# Antibody mutations at the surface of a peptidoglycan-associated lipoprotein

The antibody covered a surface of loops and short stretches of helix on a peptidoglycan-associated lipoprotein from Acidobacteriota. The binder was an Fv, and residues are numbered sequentially along each chain. All structures and binding effects were computed, and none was tested experimentally.

Target: MRVSKSLTPLSLSALLAVGLGVACSKPKPAPAPAPAPAPAPVAAPAPAPAPAGPTAEELAQQRRDAEMKQYAADKAAALKNIHFDFDKSDIMESDRPTLQGIADFMKKYSDVKIQVAGNCDERGTNEYNLALGNRRAAAALDYLKGLGVDESRVSTISYGKEKPLCSDSNEACWSQNRRDEFTATTEHVAQ

Starting design: VH: QVHLVQSGAEVKKPGASVKVSCKASGYTSPYDLIHWVRQAPGQRLEWMGWIDVGEGKARYSQKFQDRVTITRDTSASTAYMELSSLRSEDTAVYYCALLRIGEGPDTLDIWGQGTMVTVSS VL: DIVMTQSPDSLAVSLGERATINCKSSQNLLSPYYGKNYLAWYQQKPGQPPKLLFYWASTRFSGVPDRFSGSGSGTDFTLTISSLQAEDVAVYYCHQYYALPETFGGGTKVEIK

Predicted structure:
Amino acid sequence: MRVSKSLTPLSLSALLAVGLGVACSKPKPAPAPAPAPAPAPVAAPAPAPAPAGPTAEELAQQRRDAEMKQYAADKAAALKNIHFDFDKSDIMESDRPTLQGIADFMKKYSDVKIQVAGNCDERGTNEYNLALGNRRAAAALDYLKGLGVDESRVSTISYGKEKPLCSDSNEACWSQNRRDEFTATTEHVAQ
Amino acid sequence: QVHLVQSGAEVKKPGASVKVSCKASGYTSPYDLIHWVRQAPGQRLEWMGWIDVGEGKARYSQKFQDRVTITRDTSASTAYMELSSLRSEDTAVYYCALLRIGEGPDTLDIWGQGTMVTVSS
Amino acid sequence: DIVMTQSPDSLAVSLGERATINCKSSQNLLSPYYGKNYLAWYQQKPGQPPKLLFYWASTRFSGVPDRFSGSGSGTDFTLTISSLQAEDVAVYYCHQYYALPETFGGGTKVEIK
Repeated sequence: MRVSKSLTPLSLSALLAVGLGVACSKPKPAPAPAPAPAPAPVAAPAPAPAPAGPTAEELAQQRRDAEMKQYAADKAAALKNIHFDFDKSDIMESDRPTLQGIADFMKKYSDVKIQVAGNCDERGTNEYNLALGNRRAAAALDYLKGLGVDESRVSTISYGKEKPLCSDSNEACWSQNRRDEFTATTEHVAQ
Repeated sequence: QVHLVQSGAEVKKPGASVKVSCKASGYTSPYDLIHWVRQAPGQRLEWMGWIDVGEGKARYSQKFQDRVTITRDTSASTAYMELSSLRSEDTAVYYCALLRIGEGPDTLDIWGQGTMVTVSS
Repeated sequence: DIVMTQSPDSLAVSLGERATINCKSSQNLLSPYYGKNYLAWYQQKPGQPPKLLFYWASTRFSGVPDRFSGSGSGTDFTLTISSLQAEDVAVYYCHQYYALPETFGGGTKVEIK
């Protein structure tokens, strides 16, 4: 599908030149020249008014900027990772407050959509971990639905074990990698 | 029920290589890990490495990394551990063990019977 | 590497008496997010492979008698046999599966006094 080119004609400026007077013009008597008006006195420049407070548009822009600043802070506070035990996709009790916070954030900013990305540690095949990541993302989606979030506002993806946060082969690292990440895919826009 | 059956005892000279097999009988998952652990006489168990059965990706203990190769043949349901440049200190029983992804404990519950490897001049 | 230290190296206990085996790790084995200790206990009899007794420090593996218990957290772990039976004569090993390389304790030989 292609957008039609605008046909705003450069060339048709010449047609405007065609509107010149044609040979059929009747001469009008020229009106007597009006007397030149007396030169108006050059008014002294009015003193510049003291700067007023912000204009209505400046104030509206300040409100939008403040709202976007608050949104960025709220997003950073809410969109925290949740974690899973080895080979599990059950939502851990300790992560319920995080999911509640995400739900509350999405209720406050009704135009936001998020993606849940499921992730795994290095153990197992890419195929198994892709499926496990899908289950982890789906578990978070289902939990958010139970908290009243419209599922059309949440998409899911799995990165399996392909996007690790760390590469050490120990539980300190593996437990960080067994996670769901939450990112905004449609950001809030202040009106 | 999964059982791991290992190849028989071996006697080797220093400098040789040994290749021990570990055949899984019963259902295993392509997602499972096969571990290799050895035990010299009267000594502690010593982890050598593992292999991811489905992808064939192996991880090794640094101690053995230069001399050990772990492989698998999925069509035969068999894992192999090859240890090269053998020394008398490599005299040990060599075990394979299974970590079942998606089932069981998150550690080694199914062990092979062990393969004695003796390195003597 | 995480060093696993068992004590004692050997233990002689009368039938029906309590046997206590200690295991200390050089690093914390408690998962930062899951709240479980990545420590297992094994029993090994002569000529046999190890048999799993406990995982996650205190979770009993299927078929392990009630007289066995596992406890501890972090770096200090204990296997207890509350009333020693003849069939409990074996070497017992602790095992960390928190980090690669996985490592085992030096073993504790339990004998009848």

## Trial 1: heavy-chain G54S + light-chain Y33S

Heavy-chain G54 grazed target T125, while light-chain Y33 packed against target H83, S175 and Q176. Computed binding went down sharply with the two serines, and the starting design remained the running best. No reliable complex emerged, and neither mutation could be blamed individually.

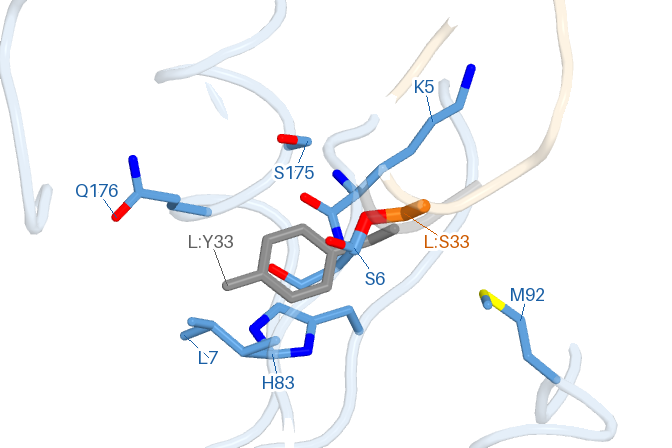
Light-chain Y33S near target H83, S175 and Q176, with the old side chain gray, the new one orange and target residues blue. Each close-up shows one of several predicted models, with close polar atoms joined by dashes; the text goes by what most predictions agree on, which may be fewer bonds.

## Trial 2: light-chain Y33V

Valine alone replaced the same tyrosine, which lay against target H83, S175 and Q176. The variant was a poorer predicted binder. Its placement was uncertain, but a short, nonpolar side chain may be ill suited to these polar neighbors.

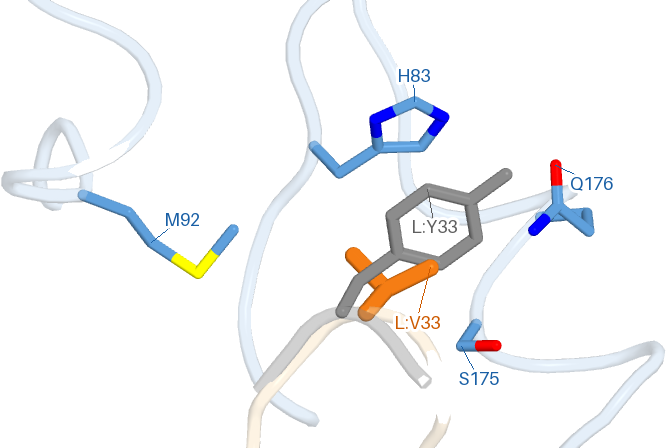
Light-chain Y33V with target H83, M92, S175 and Q176.

## Trial 3: light-chain Y98W

In CDR-L3, Y98 packed against target N170, E171 and A172 and hydrogen-bonded to the backbone of the latter two. Tryptophan was predicted to diminish binding greatly. The model gave no dependable arrangement, although the larger ring may have disturbed this close backbone approach.

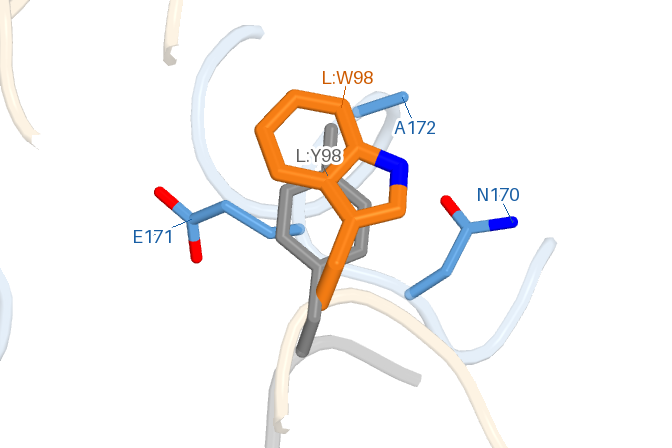
Light-chain Y98W with target N170, E171 and A172.

## Trial 4: light-chain P32S + Y38F

In CDR-L1, P32 rested on target A172 and S175, and Y38 hydrogen-bonded to target D85 and E171. The pair came out behind in the prediction, without a well-defined complex. Losing either the rigid proline or the hydroxyl facing the target's acids could have been responsible.

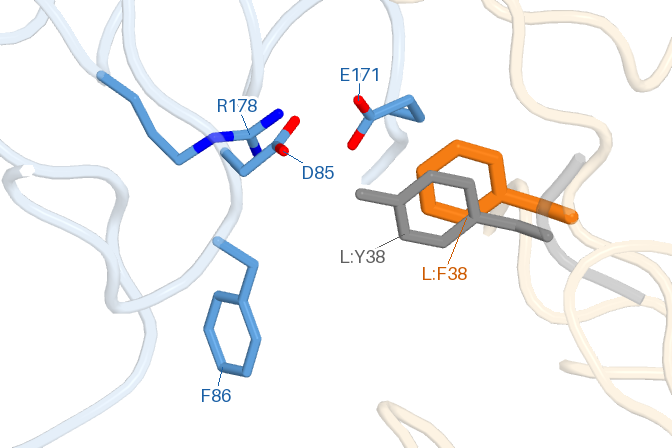
Light-chain Y38F with target D85, F86, E171 and R178.

## Trial 5: light-chain Y33N + Y38K

These mutations replaced the tyrosine lying against target H83, S175 and Q176 and the one hydrogen-bonded to target D85 and E171. Predicted affinity rose, and the variant became the running best.

Light-chain N33 still packed against H83 and S175 and added a hydrogen bond to S175. Light-chain K38 formed salt bridges with both acids, which plausibly outweighed its proximity to the positive target R178. Elsewhere, heavy-chain L99 met target F86, and heavy-chain D52 lost its hydrogen bond to the target T125 backbone. This trial could not divide the credit between the mutations.

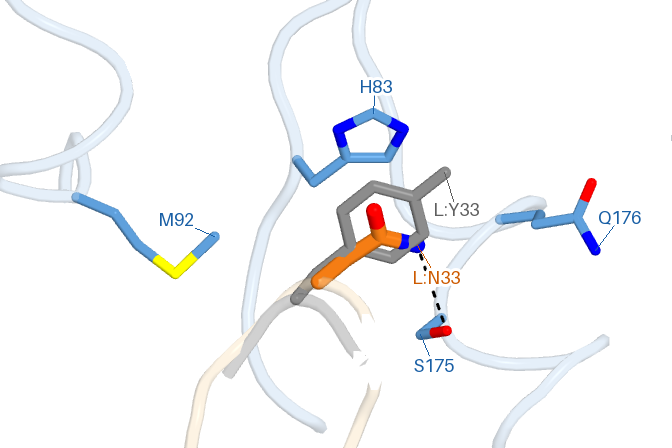
Light-chain Y33N with target H83, M92, S175 and Q176.

## Trial 6: heavy-chain Y31D

The CDR-H1 tyrosine packed against target T125 and Y128. With aspartate, predicted affinity fell steeply. No trustworthy complex was obtained, but a small, charged side chain probably could not replace the ring's broad packing surface.

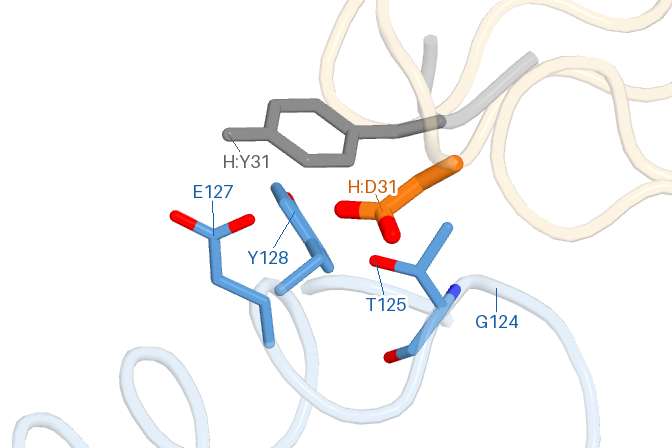
Heavy-chain Y31D, overlaid on the earlier design's pose, with target G124, T125, E127 and Y128.

## Trial 7: light-chain K38Y

This reversion removed the lysine paired with target D85 and E171 while retaining light-chain N33. It came out far behind in the prediction, and its placement was unresolved. Lysine therefore mattered alongside N33, probably because its charge complemented the acids.

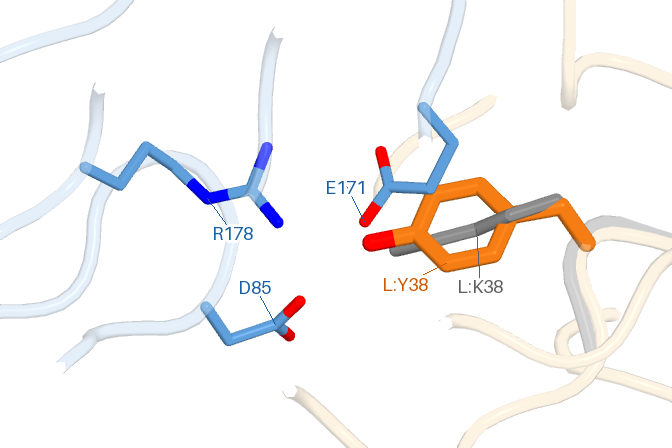
Light-chain K38Y, overlaid on the earlier design's pose, with target D85, E171 and R178.

## Trial 8: heavy-chain L33Q + light-chain S31D

Heavy-chain L33 packed against target R123, and light-chain S31 hydrogen-bonded to target E171. Together the mutations were predicted to diminish binding. The glutamine only brushed target R123 and G124. The aspartate gained a salt bridge with target R178 but lost the hydrogen bond and sat close to the negative D85 and E171. Repulsion, reduced packing or both may have been responsible.

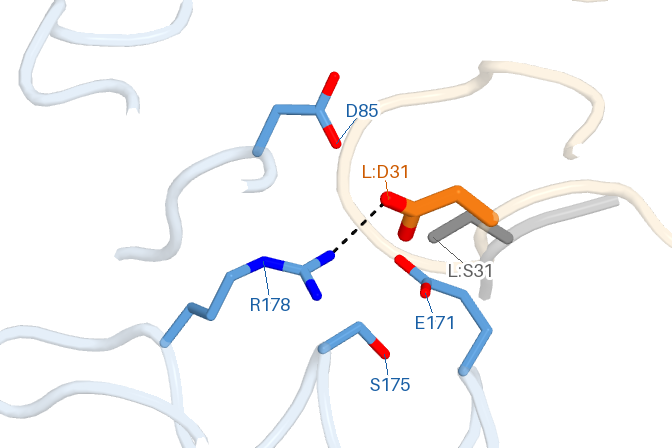
Light-chain S31D with target D85, E171, S175 and R178.

## Trial 9: heavy-chain R59K

In CDR-H2, R59 formed a salt bridge with target E122 and a hydrogen bond with target S169. Lysine was predicted to boost binding and joined the running best. It made the same interactions, so the contacts did not explain the gain.

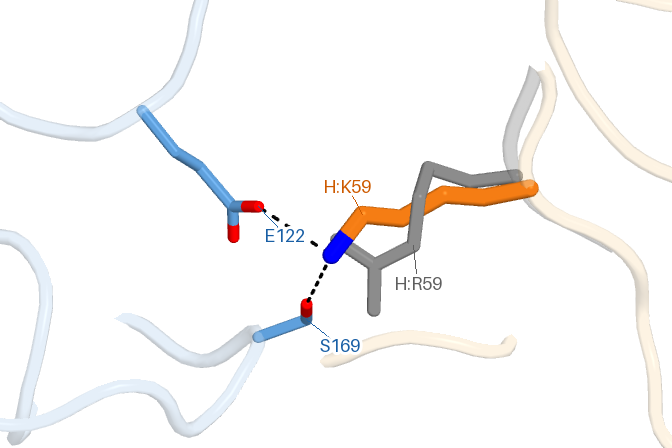
Heavy-chain R59K with target E122 and S169.

## Trial 10: heavy-chain G102I

The backbone of this CDR-H3 glycine hydrogen-bonded to target D87 and Y128. The isoleucine variant was a much poorer predicted binder. I102 made only marginal contact with D87, the backbone bonds disappeared, and heavy-chain D106 no longer packed against target F86. The branched side chain likely prevented a close approach that glycine allowed.

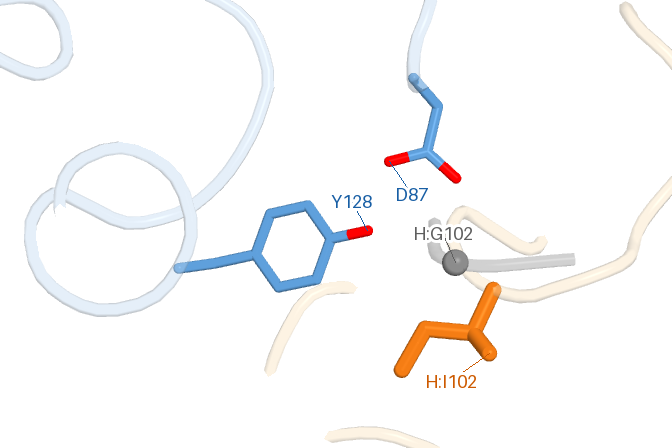
Heavy-chain G102I with target D87 and Y128.

## Trial 11: light-chain Y34S

In the running best, Y34 hydrogen-bonded to the target F84 backbone and packed against target F84, D85, M92 and S175. Computed binding went up with serine, and the mutation was carried forward. S34 packed against D85 and hydrogen-bonded to it, while light-chain Y98 lost its packing on target A172. A compact hydroxyl donor may have served this acid better than the bulky ring, despite covering less surface.

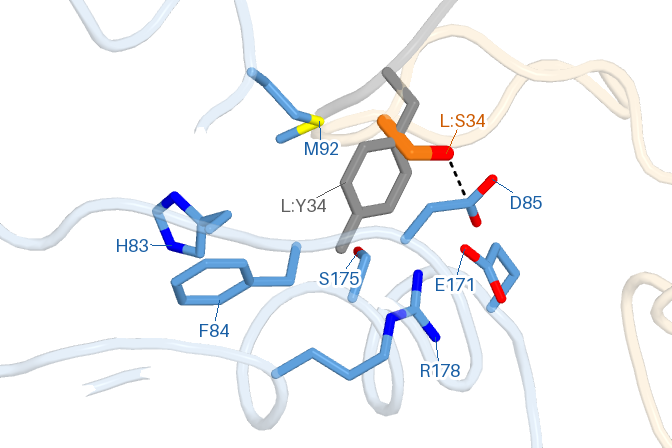
Light-chain Y34S with target F84, D85, M92 and S175.

## Trial 12: light-chain S31R + N33V

S31 hydrogen-bonded to target E171, while N33 packed against target H83 and S175 and hydrogen-bonded to the side chain and backbone of S175. Predicted affinity fell markedly, and no credible complex was found. Valine cannot form side-chain hydrogen bonds, and arginine may have been too large, but their effects were not separated.

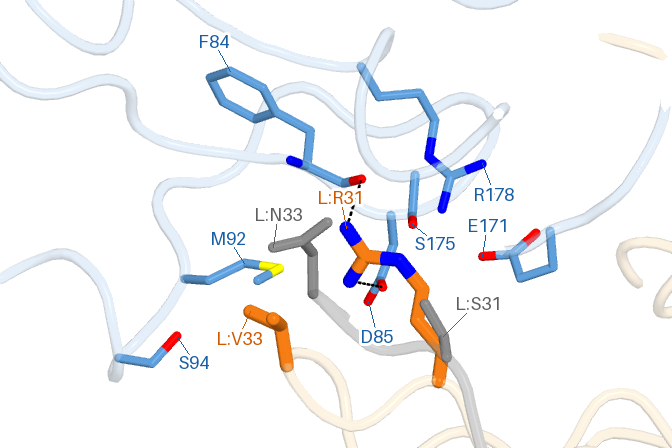
Light-chain S31R + N33V with target D85, E171, S175 and R178.

## Trial 13: heavy-chain D52F + light-chain N33E

Heavy-chain D52 lightly touched target G124, T125 and K161, and light-chain N33 hydrogen-bonded to target S175. The variant was a poorer predicted binder.

The phenylalanine packed against target R123 and G124, and the glutamate hydrogen-bonded to target H83 instead of S175. Light-chain K36 reached target D85, but light-chain K38 lost its salt bridge there and light-chain P32 left S175. This rearrangement of CDR-L1 contacts may have cost more than the new packing supplied, though either mutation could have contributed.

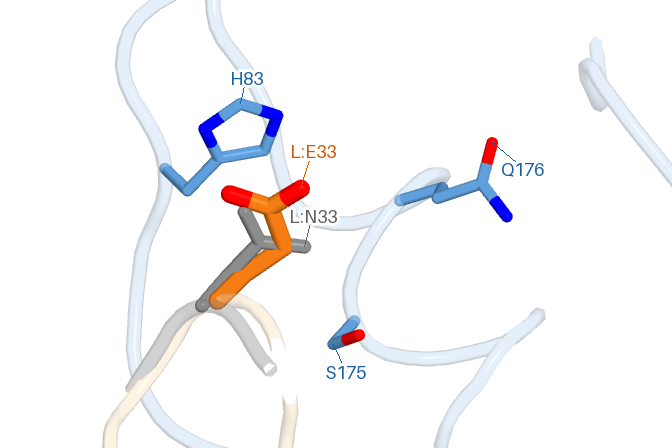
Light-chain N33E with target H83, S175 and Q176.

## Trial 14: heavy-chain D52L + E55Y

In CDR-H2, D52 skirted target G124, T125 and K161. E55 packed against T125, hydrogen-bonded to the target N126 backbone and formed a salt bridge with K161. Computed binding went down substantially.

L52 packed against G124, and Y55 kept the backbone bond and added one to the N126 side chain, but the K161 salt bridge was gone. Light-chain K38 regained a salt bridge with target E171, whereas light-chain S34 lost its bond to target D85 and light-chain P32 left target S175. Removing both acids near K161 was a plausible cause of the decline.

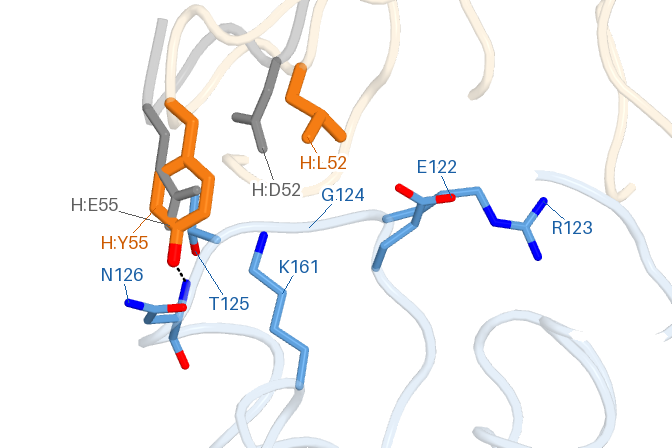
Heavy-chain D52L + E55Y with target G124, T125, N126 and K161.

## Trial 15: light-chain S31K

Lysine alone replaced the serine that packed against and hydrogen-bonded to target E171. It came out far behind in the prediction. K31 lay against target E171 and S175 without forming a hydrogen bond or salt bridge. Light-chain P32 lost its packing on target A172 and S175, although light-chain Y98 regained A172. Every replacement tried at light-chain position 31 was larger and charged, suggesting that the site suited a small, neutral donor.

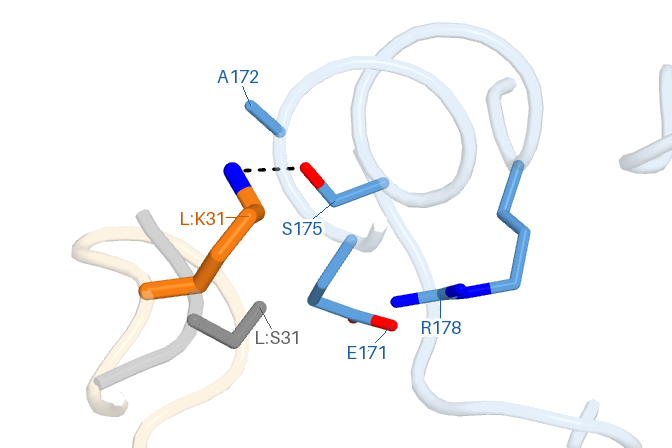
Light-chain S31K with target E171, A172, S175 and R178.

## The best design and the target's preferences

The best design, from trial 11, carried heavy-chain R59K and light-chain Y33N + Y34S + Y38K. It was a far better predicted binder than the starting design, and its interface was modeled with confidence.

Final design: VH: QVHLVQSGAEVKKPGASVKVSCKASGYTSPYDLIHWVRQAPGQRLEWMGWIDVGEGKAKYSQKFQDRVTITRDTSASTAYMELSSLRSEDTAVYYCALLRIGEGPDTLDIWGQGTMVTVSS VL: DIVMTQSPDSLAVSLGERATINCKSSQNLLSPNSGKNKLAWYQQKPGQPPKLLFYWASTRFSGVPDRFSGSGSGTDFTLTISSLQAEDVAVYYCHQYYALPETFGGGTKVEIK

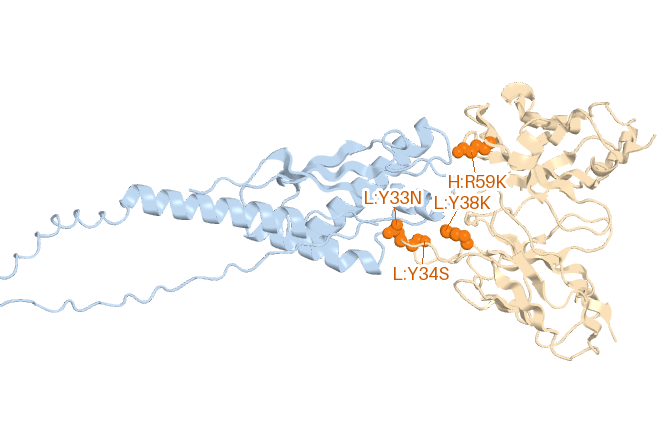
The final complex, with the target pale blue, the binder pale orange and side chains that differ from the start as orange spheres.

On the light chain, the predictions favored lysine at position 38 facing target D85 and E171, with small hydroxyl donors at 31 and 34 serving the same acids. Asparagine at 33 suited target S175 when accompanied by K38. Light-chain Y98 and L100 made backbone hydrogen bonds with target E171 and S169.

On the heavy chain, the predictions favored an aromatic ring at 31 against target T125 and Y128, glycine at 102 beside target D87, and lysine over arginine at 59 opposite target E122. The best design also kept heavy-chain E55 paired with target K161, and nonpolar L99 and I101 against target F86.

The predictions argued against added bulk at close backbone contacts, long or charged side chains at light-chain 31, valine at light-chain 33, and replacing both heavy-chain acids near target K161.